Researcher: The target is a Streptomyces protein containing an RNA polymerase sigma-70 region 4 domain, and the binder is a nanobody.

Target: MATQDDVKKIRKDYDEALAGAEVARAKALAQAADQMPQKDIIEATGYSRETVRRIIIEGRKLLATEG

Starting nanobody: QVQLQESGGGLVQAGGSLRLSCAASGRTVLLIIEGWFRQAPGKEREFVAAITRLSGSTYDADSVKGRFAISRDNAKNTVYLQMNSLKPEDTAVYYCAATRLGGRFYSAEGDNYWGQGTQVTVSS

Computed backbone of the complex, before any changes:
């Protein structure tokens, strides 16, 4: 039978997965931006121009720190 | 690596307030979740509050919900824990914690980076 602790775990697992996916997406889109125009990324992802710009900026920061 | 430094602990009367800070340094852009755990004497380290690095989504333990608030200043690379309506039961060493991509932040035995801890003592 499901408990409140079971439901809290669902939230915690989701939060960890989502936070990781956000970081991974930022790095991946920044890498794509080195190979194609942002216009093409906007078109392919369906994200807004502002969203793509923001994600690419964050991803470039992440990649610069690693490299 | 990543280094975490807590500040703001101390002695406070029940019903009072205190704000903890956790300054992060090093390769901090790889972190995905940051937050706070605490450990009272004779008890296991327990989760208090968390905030996600990019979206800023927060989650609080039931025992502190409505009384504590976690927040983040991205420009200063600093996480705060505002503690209001403090109770003697909140007395503990408070640890700042952070995890990087692939990490399991909420596991007490996870691969978090940890600060040194700051003592919070709430007198009745």
């Amino acid at each position: 039978m499901a408990t409140q602790d079971d439901v809290k775990k669902i939230r915690k697992d989701y939060d960890e997965a989502l936070a990781g996916a956000e970081v991974a997406r930022a790095k991946a889109l920044a890498q794509a931006a080195d190979q194609m125009p942002q216009k093409d990324i906007i078109e392919a992802t369906g994200y807004s121009r502002e969203t793509v710009r923001r994600i690419i900026i964050e991803g470039r920061k992440l990649l610069a720190t690693e490299g | 690596q990543v280094q975490l430094q807590e500040s703001g602990g101390g002695l406070v009367q029940a019903g009072g307030s205190l704000r903890l800070s956790c300054a992060a340094s090093g390769r901090t852009v790889l972190l995905i979740i940051e937050g706070w755990f605490r450990q009272a004497p004779g008890k296991e380290r327990e989760f208090v509050a968390a905030i996600t690095r990019l979206s800023g989504s927060t989650y609080d333990a039931d025992s502190v919900k409505g009384r504590f608030a976690i927040s983040r200043d991205n420009a200063k690379n600093t996480v705060y824990l505002q503690m209001n309506s403090l109770k003697p039961e909140d007395t503990a060493v408070y640890y700042c914690a952070a995890t990087r991509l692939g990490g399991r932040f909420y596991s007490a035995e996870g691969d978090n980076y940890w600060g040194q801890g700051t003592q919070v003592t709430v007198s009745s």

What is the site like?

Modeller: It is helical, mixing acidic residues such as Asp15, Glu16 and Glu22 with basic ones such as Arg25 and nonpolar ones such as Val23 and Leu62. All structures and binding effects here are computed, with no experimental test. Numbering is sequential along each chain, rather than by an antibody scheme.

Researcher: Each round mutates the incumbent, the best design so far. What does R27H/L31Q do in CDR1?

Modeller: The starting nanobody has no reliable placement on the target, so its Arg27 and Leu31 have no assignable partners. The pair is predicted to impair binding. The mutant's placement is also uncertain, leaving no structural explanation.

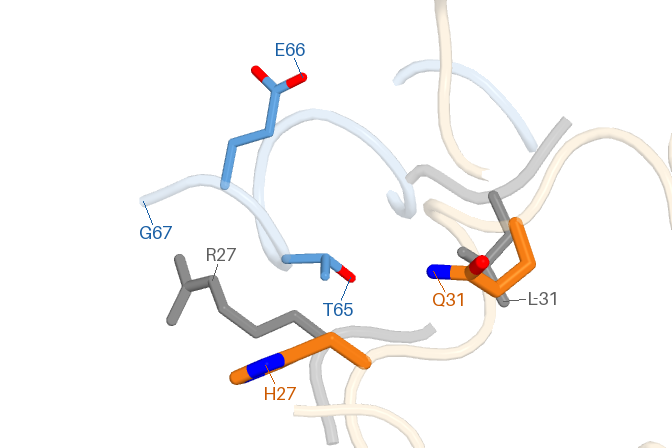
R27H/L31Q is shown with old side chains in gray, new ones in orange, and target Thr65, Glu66 and Gly67 in blue. These views use one predicted model apiece and draw its polar contacts as dashes; some don't hold up in repeat predictions, and the text doesn't count them.

Researcher: What about L31R/Y59R/F105H, with a mutation in each CDR?

Modeller: Replacing these hydrophobic and aromatic side chains with more polar ones underperforms in silico. No trustworthy pose emerges to show why.

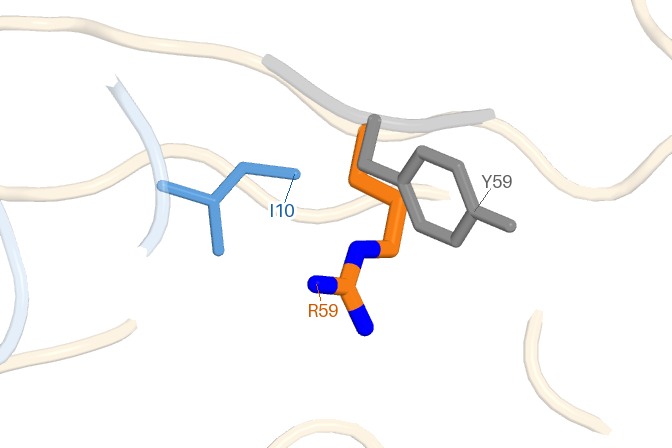
Y59R appears with target Ile10, the old binder superimposed on the new pose.

Researcher: And L30R/I32L?

Modeller: This adds a positive charge to CDR1 and shifts a side-chain branch. The modelled interaction gets weaker, and the contacts remain undefined.

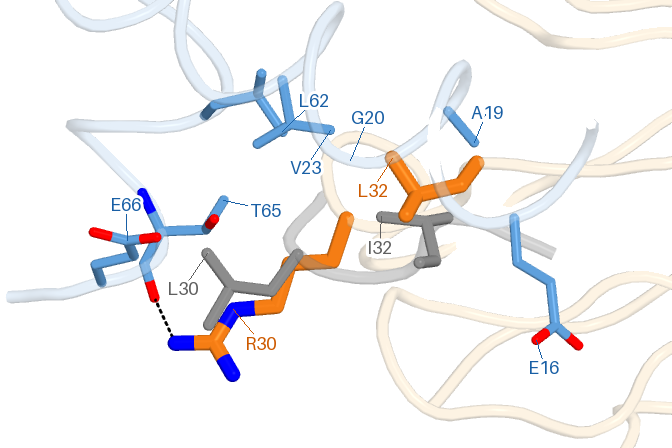
L30R/I32L is drawn with target residues including Val23, Leu62 and Thr65.

Researcher: How does I32P/L54F/F105I/Y106R fare?

Modeller: It puts proline in CDR1, adds a ring to CDR2 and removes aromatics from CDR3. The variant is predicted to bind more weakly. Its pose is unsettled, and no single mutation can be blamed.

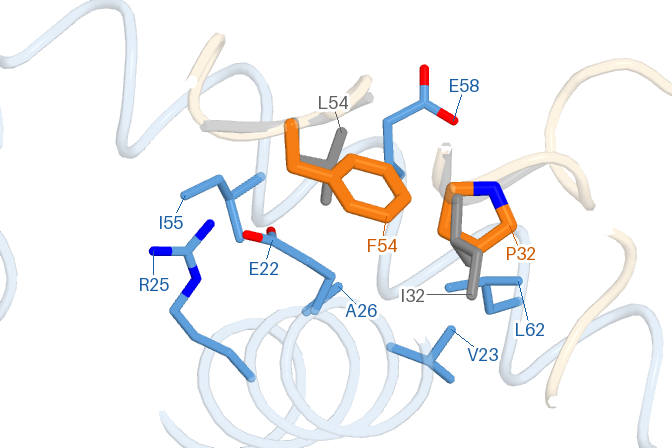
I32P/L54F appears with target Glu22, Val23 and Glu58 among others, the old binder overlaid on the new pose.

Researcher: What happens with T52I/Y59P in CDR2?

Modeller: Both positions give up a hydroxyl, and proline restricts the backbone. This underperforms in silico, again without interpretable contacts. The starting design remains the incumbent.

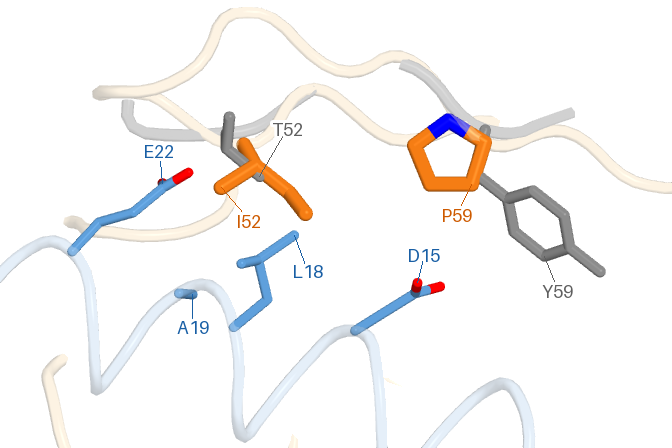
T52I/Y59P is shown with target Asp15, Leu18, Ala19 and Glu22, the old binder aligned to the new pose.

Researcher: And L54I/R104K/D111Y, across CDR2 and CDR3?

Modeller: The old residues have no established partners. The modelled interface improves, making this the incumbent, and a pose is now discernible. Binder Ile54 rests against target Val23 and Glu58, with a backbone hydrogen bond to target Arg54. Binder Lys104 forms a salt bridge with target Glu16, while Tyr111 finds no lasting partner. Shedding a negative charge may suit this acidic surface, but the contributions cannot be separated.

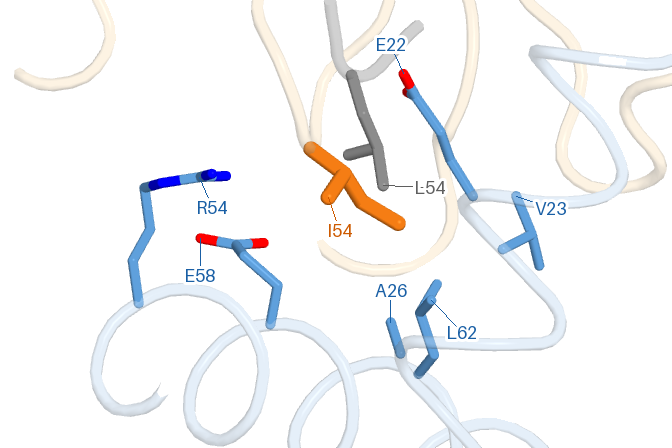
L54I is drawn with target residues including Val23, Arg54 and Glu58.

Researcher: What does Y59I/R100I do?

Modeller: Binder Tyr59 lies against target Asp15, and binder Arg100 grazes target Thr65. The modelled interface deteriorates sharply, so the incumbent stays. The pose becomes unreliable, perhaps through losing the tyrosine's packing, the arginine's charge, or both.

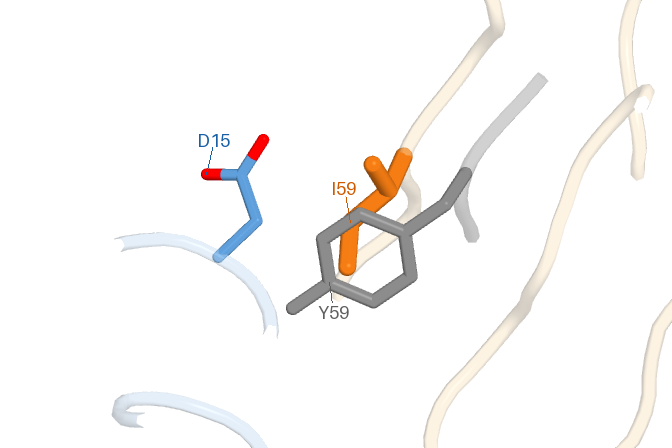
Y59I is shown with target Asp15.

Researcher: How about L30F/S107R?

Modeller: Binder Leu30 contacts target Thr65, while binder Ser107 only brushes target Glu16. This variant is predicted to bind far more weakly and is dropped. It cannot be placed with confidence, so crowding by the larger side chains is only a guess.

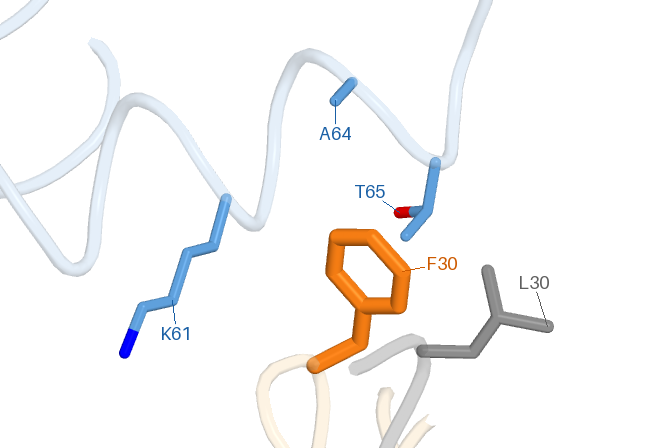
L30F appears with target Lys61, Ala64 and Thr65.

Researcher: What comes of V29A/S55D/S57R/G103S?

Modeller: Binder Ser55 hydrogen-bonds to target Glu22. Binder Val29, Ser57 and Gly103 skim target Thr65, Glu22 and Glu16, respectively. The modelled interaction gets stronger, and all four mutations carry forward.

Binder Arg57 now makes a salt bridge with target Glu22, and binder Asp55 with target Arg25. That aspartate also has a backbone hydrogen bond to Glu22, although their negative charges sit close. Complementary pairing plausibly outweighs the repulsion. Binder Thr52 gains packing and a hydrogen bond with the same glutamate, and binder Ala29 meets target Lys61. Binder Ser103 has no stable contact, and Ile54 leaves target Glu58.

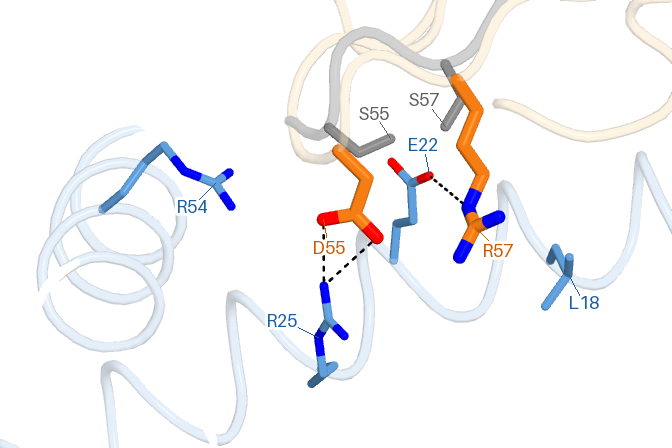
S55D/S57R is shown with target Leu18, Glu22, Arg25 and Arg54.

Researcher: And L30S/T99I?

Modeller: Binder Leu30 sits against target Thr65, while Thr99 in CDR3 has no persistent target contact. The pair is predicted to improve binding greatly and joins the incumbent. Binder Ser30 still touches Thr65, and binder Ile99 gains no partner. Elsewhere, binder Ser103 now hydrogen-bonds to the backbone of target Glu16 and packs against target Ala19. Binder Lys104 regains its salt bridge to Glu16, while binder Arg53 loses one to target Glu58. The benefit may therefore be indirect, through how CDR3 settles.

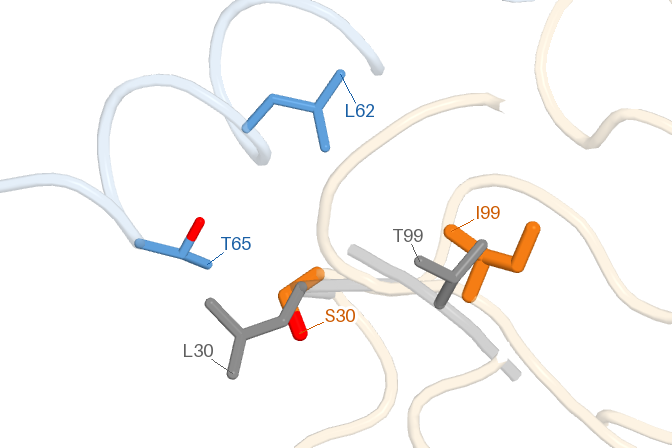
L30S/T99I appears with target Leu62 and Thr65.

Researcher: What does I32V/R100K change?

Modeller: Binder Ile32 nestles against target Val23 and Leu62, and binder Arg100 now has no consistent contact. Predicted binding is about the same, so neither mutation is kept. Valine reaches the same nonpolar patch and lysine stays unengaged, which probably explains the tie.

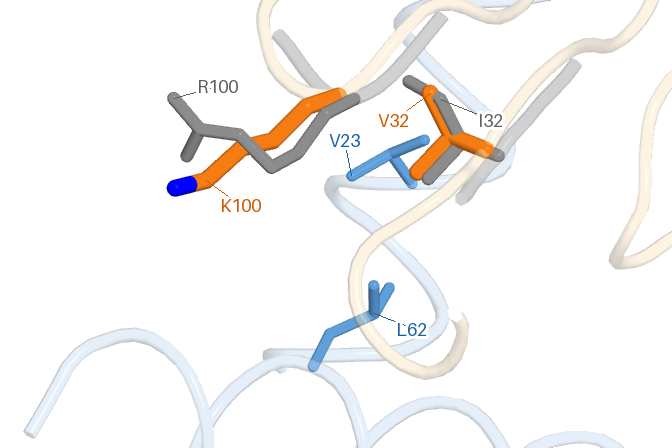
I32V/R100K is drawn with target Val23 and Leu62.

Researcher: And I32V/L101S?

Modeller: Binder Ile32 covers that patch, while Leu101 in CDR3 has no regular target partner. The variant performs comparably in silico, and the incumbent stands. Valine again preserves the packing and serine adds no contact, suggesting both positions tolerate some trimming.

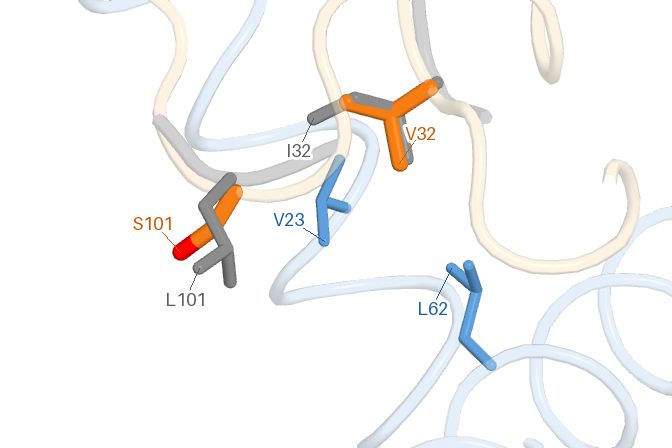
I32V/L101S is shown with target Val23 and Leu62.

Researcher: What about S30T/S103V?

Modeller: Binder Ser30 touches target Thr65, and binder Ser103 engages target Ala19 and the Glu16 backbone. The modelled interaction is essentially unchanged, so both serines stay. Threonine keeps the Thr65 contact. Valine gives up the hydrogen bond but lies against target Ala19 and Gly20, which may compensate.

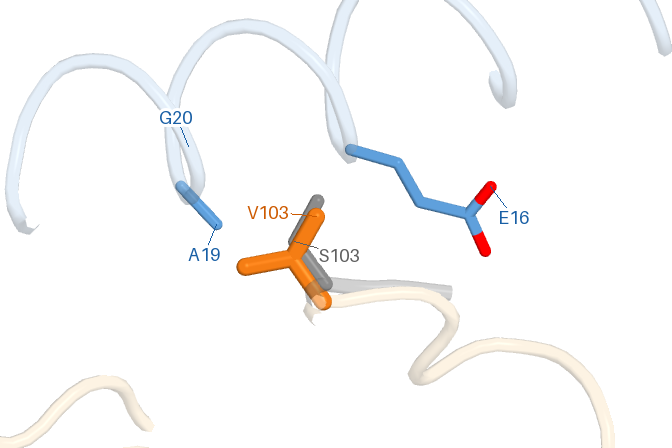
S103V appears with target Glu16, Ala19 and Gly20.

Researcher: How does T52R/D55L do?

Modeller: Binder Thr52 and Asp55 both engage target Glu22, and the aspartate pairs with target Arg25. The modelled interface deteriorates, and the incumbent holds. Binder Arg52 touches target Ala19 and forms a salt bridge with Glu22, but binder Arg57 loses its own. Binder Leu55 packs against target Thr51, Arg54 and Ile55, and binder Ile54 loses its backbone hydrogen bond. The new contacts apparently cannot replace the polar network.

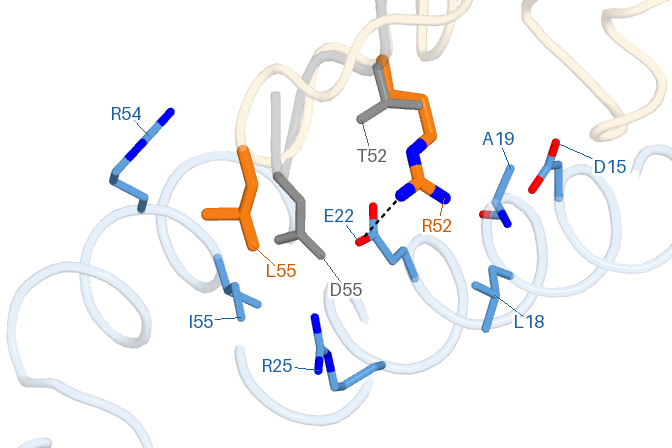
T52R/D55L is drawn with target residues including Ala19, Glu22, Arg25 and Arg54.

Researcher: And T52A/Y106W?

Modeller: Binder Thr52 hydrogen-bonds to target Glu22. Binder Tyr106 lies across target Lys12, Asp15 and Glu16, with a hydrogen bond to Asp15 and a backbone one to Glu16. The mutations are predicted to impair binding severely and are discarded.

Alanine loses contact, while tryptophan keeps the packing and backbone bond but not the Asp15 hydrogen bond. Binder Ile32 also leaves target Leu62, binder Ile54 leaves target Val23, and binder Asp55 loses its backbone bond to Glu22. Removing hydroxyls that face carboxylates is a likely cause, though either mutation could dominate.

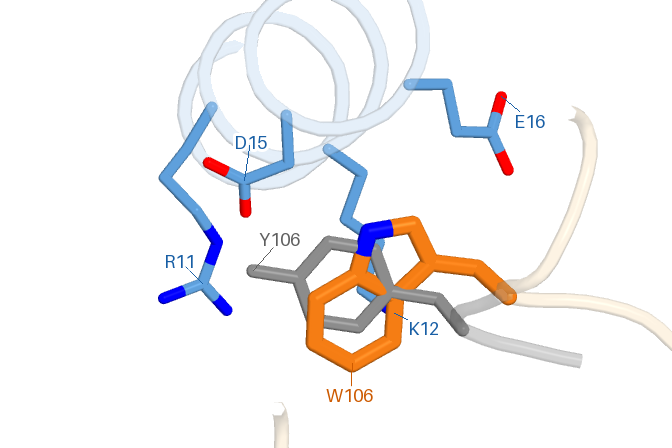
Y106W is shown with target Arg11, Lys12, Asp15 and Glu16.

Researcher: What happens with D55S/S103Y/K104R?

Modeller: Binder Asp55 contacts target Glu22 and Arg25. Binder Ser103 and Lys104 engage target Glu16, the serine also touching Ala19. This round underperforms in silico, leaving the incumbent in place. Binder Ser55 hydrogen-bonds to Glu22 without the Arg25 salt bridge, and binder Thr52 loses its hold on Glu22. Binder Tyr103 trades a hydrogen bond for packing across target Glu16, Ala19 and Gly20, while binder Arg104 preserves the salt bridge. The lost polar contacts may explain the decline.

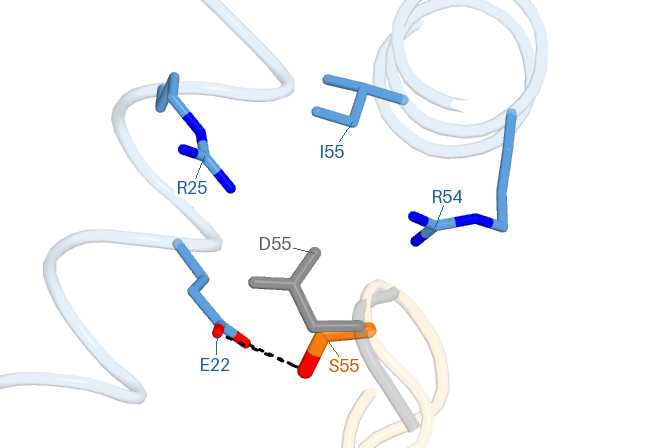
D55S appears with target Glu22, Arg25, Arg54 and Ile55.

Researcher: What about E34M/R100K?

Modeller: Neither Glu34 in CDR1 nor Arg100 in CDR3 maintains contact with the target. The variant is predicted to bind more tightly and becomes the incumbent. The new residues are also unengaged, but binder Arg53 recovers its salt bridge with target Glu58 and meets target Leu62, while binder Ile54 leaves target Val23. Since R100K made little difference alongside I32V, E34M may be acting indirectly, although no round isolates it.

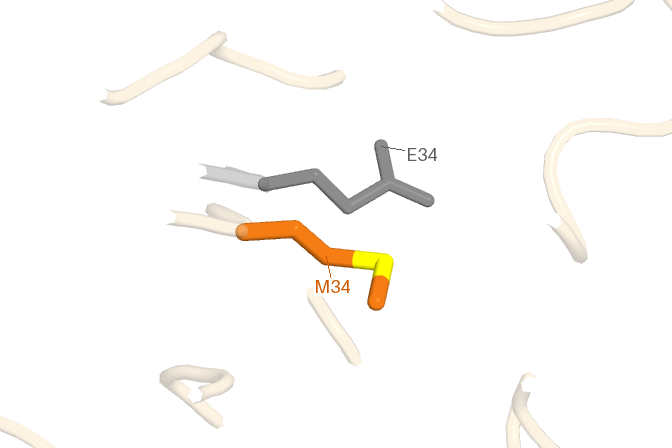
E34M is shown with no target residue near enough to draw.

Researcher: Which design is best overall?

Modeller: This incumbent, carrying V29A/L30S/E34M/L54I/S55D/S57R/T99I/R100K/G103S/R104K/D111Y. It far outperforms the start in silico and has a confidently predicted interface.

Final nanobody: QVQLQESGGGLVQAGGSLRLSCAASGRTASLIIMGWFRQAPGKEREFVAAITRIDGRTYDADSVKGRFAISRDNAKNTVYLQMNSLKPEDTAVYYCAAIKLGSKFYSAEGYNYWGQGTQVTVSS

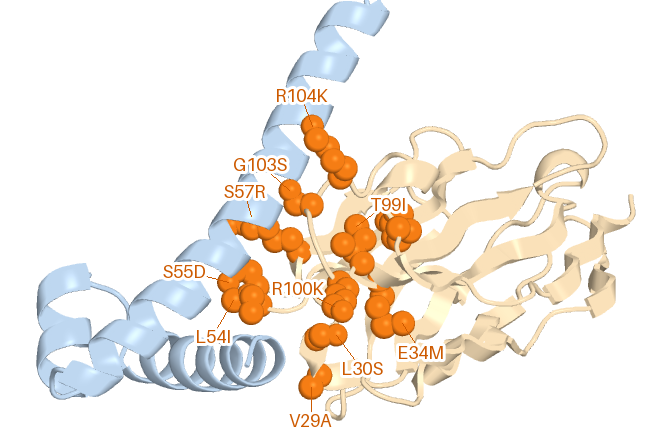
The final complex shows the target in pale blue and the binder in pale orange, with side chains that differ from the start as orange spheres.

Researcher: What does this target want from a binder?

Modeller: The predictions favor hydrogen-bond donors and positive charges along its acidic helix. In CDR2, that means Thr52 and Arg57 facing target Glu22, and Tyr59 against target Asp15. In CDR3, it means Lys104 at target Glu16, with aromatic Phe105 and Tyr106 over target Asp15 and Glu16, and a compact serine or valine at 103 beside target Ala19. Further charge pairs join binder Asp55, Arg53 and framework Asp62 to target Arg25, Glu58 and Arg11, respectively.

For packing, they favor isoleucine or valine at binder position 32 against target Val23 and Leu62, binder Ile54 against target Glu22, Ala26 and Glu58, and a small polar residue at binder position 30 by target Thr65.

They disfavor combinations that add bulk at binder position 30, replace binder Thr52, Tyr59 or Tyr106, or break the network around target Glu22 and Arg25. Because the mutations come in groups, these individual preferences remain inferences.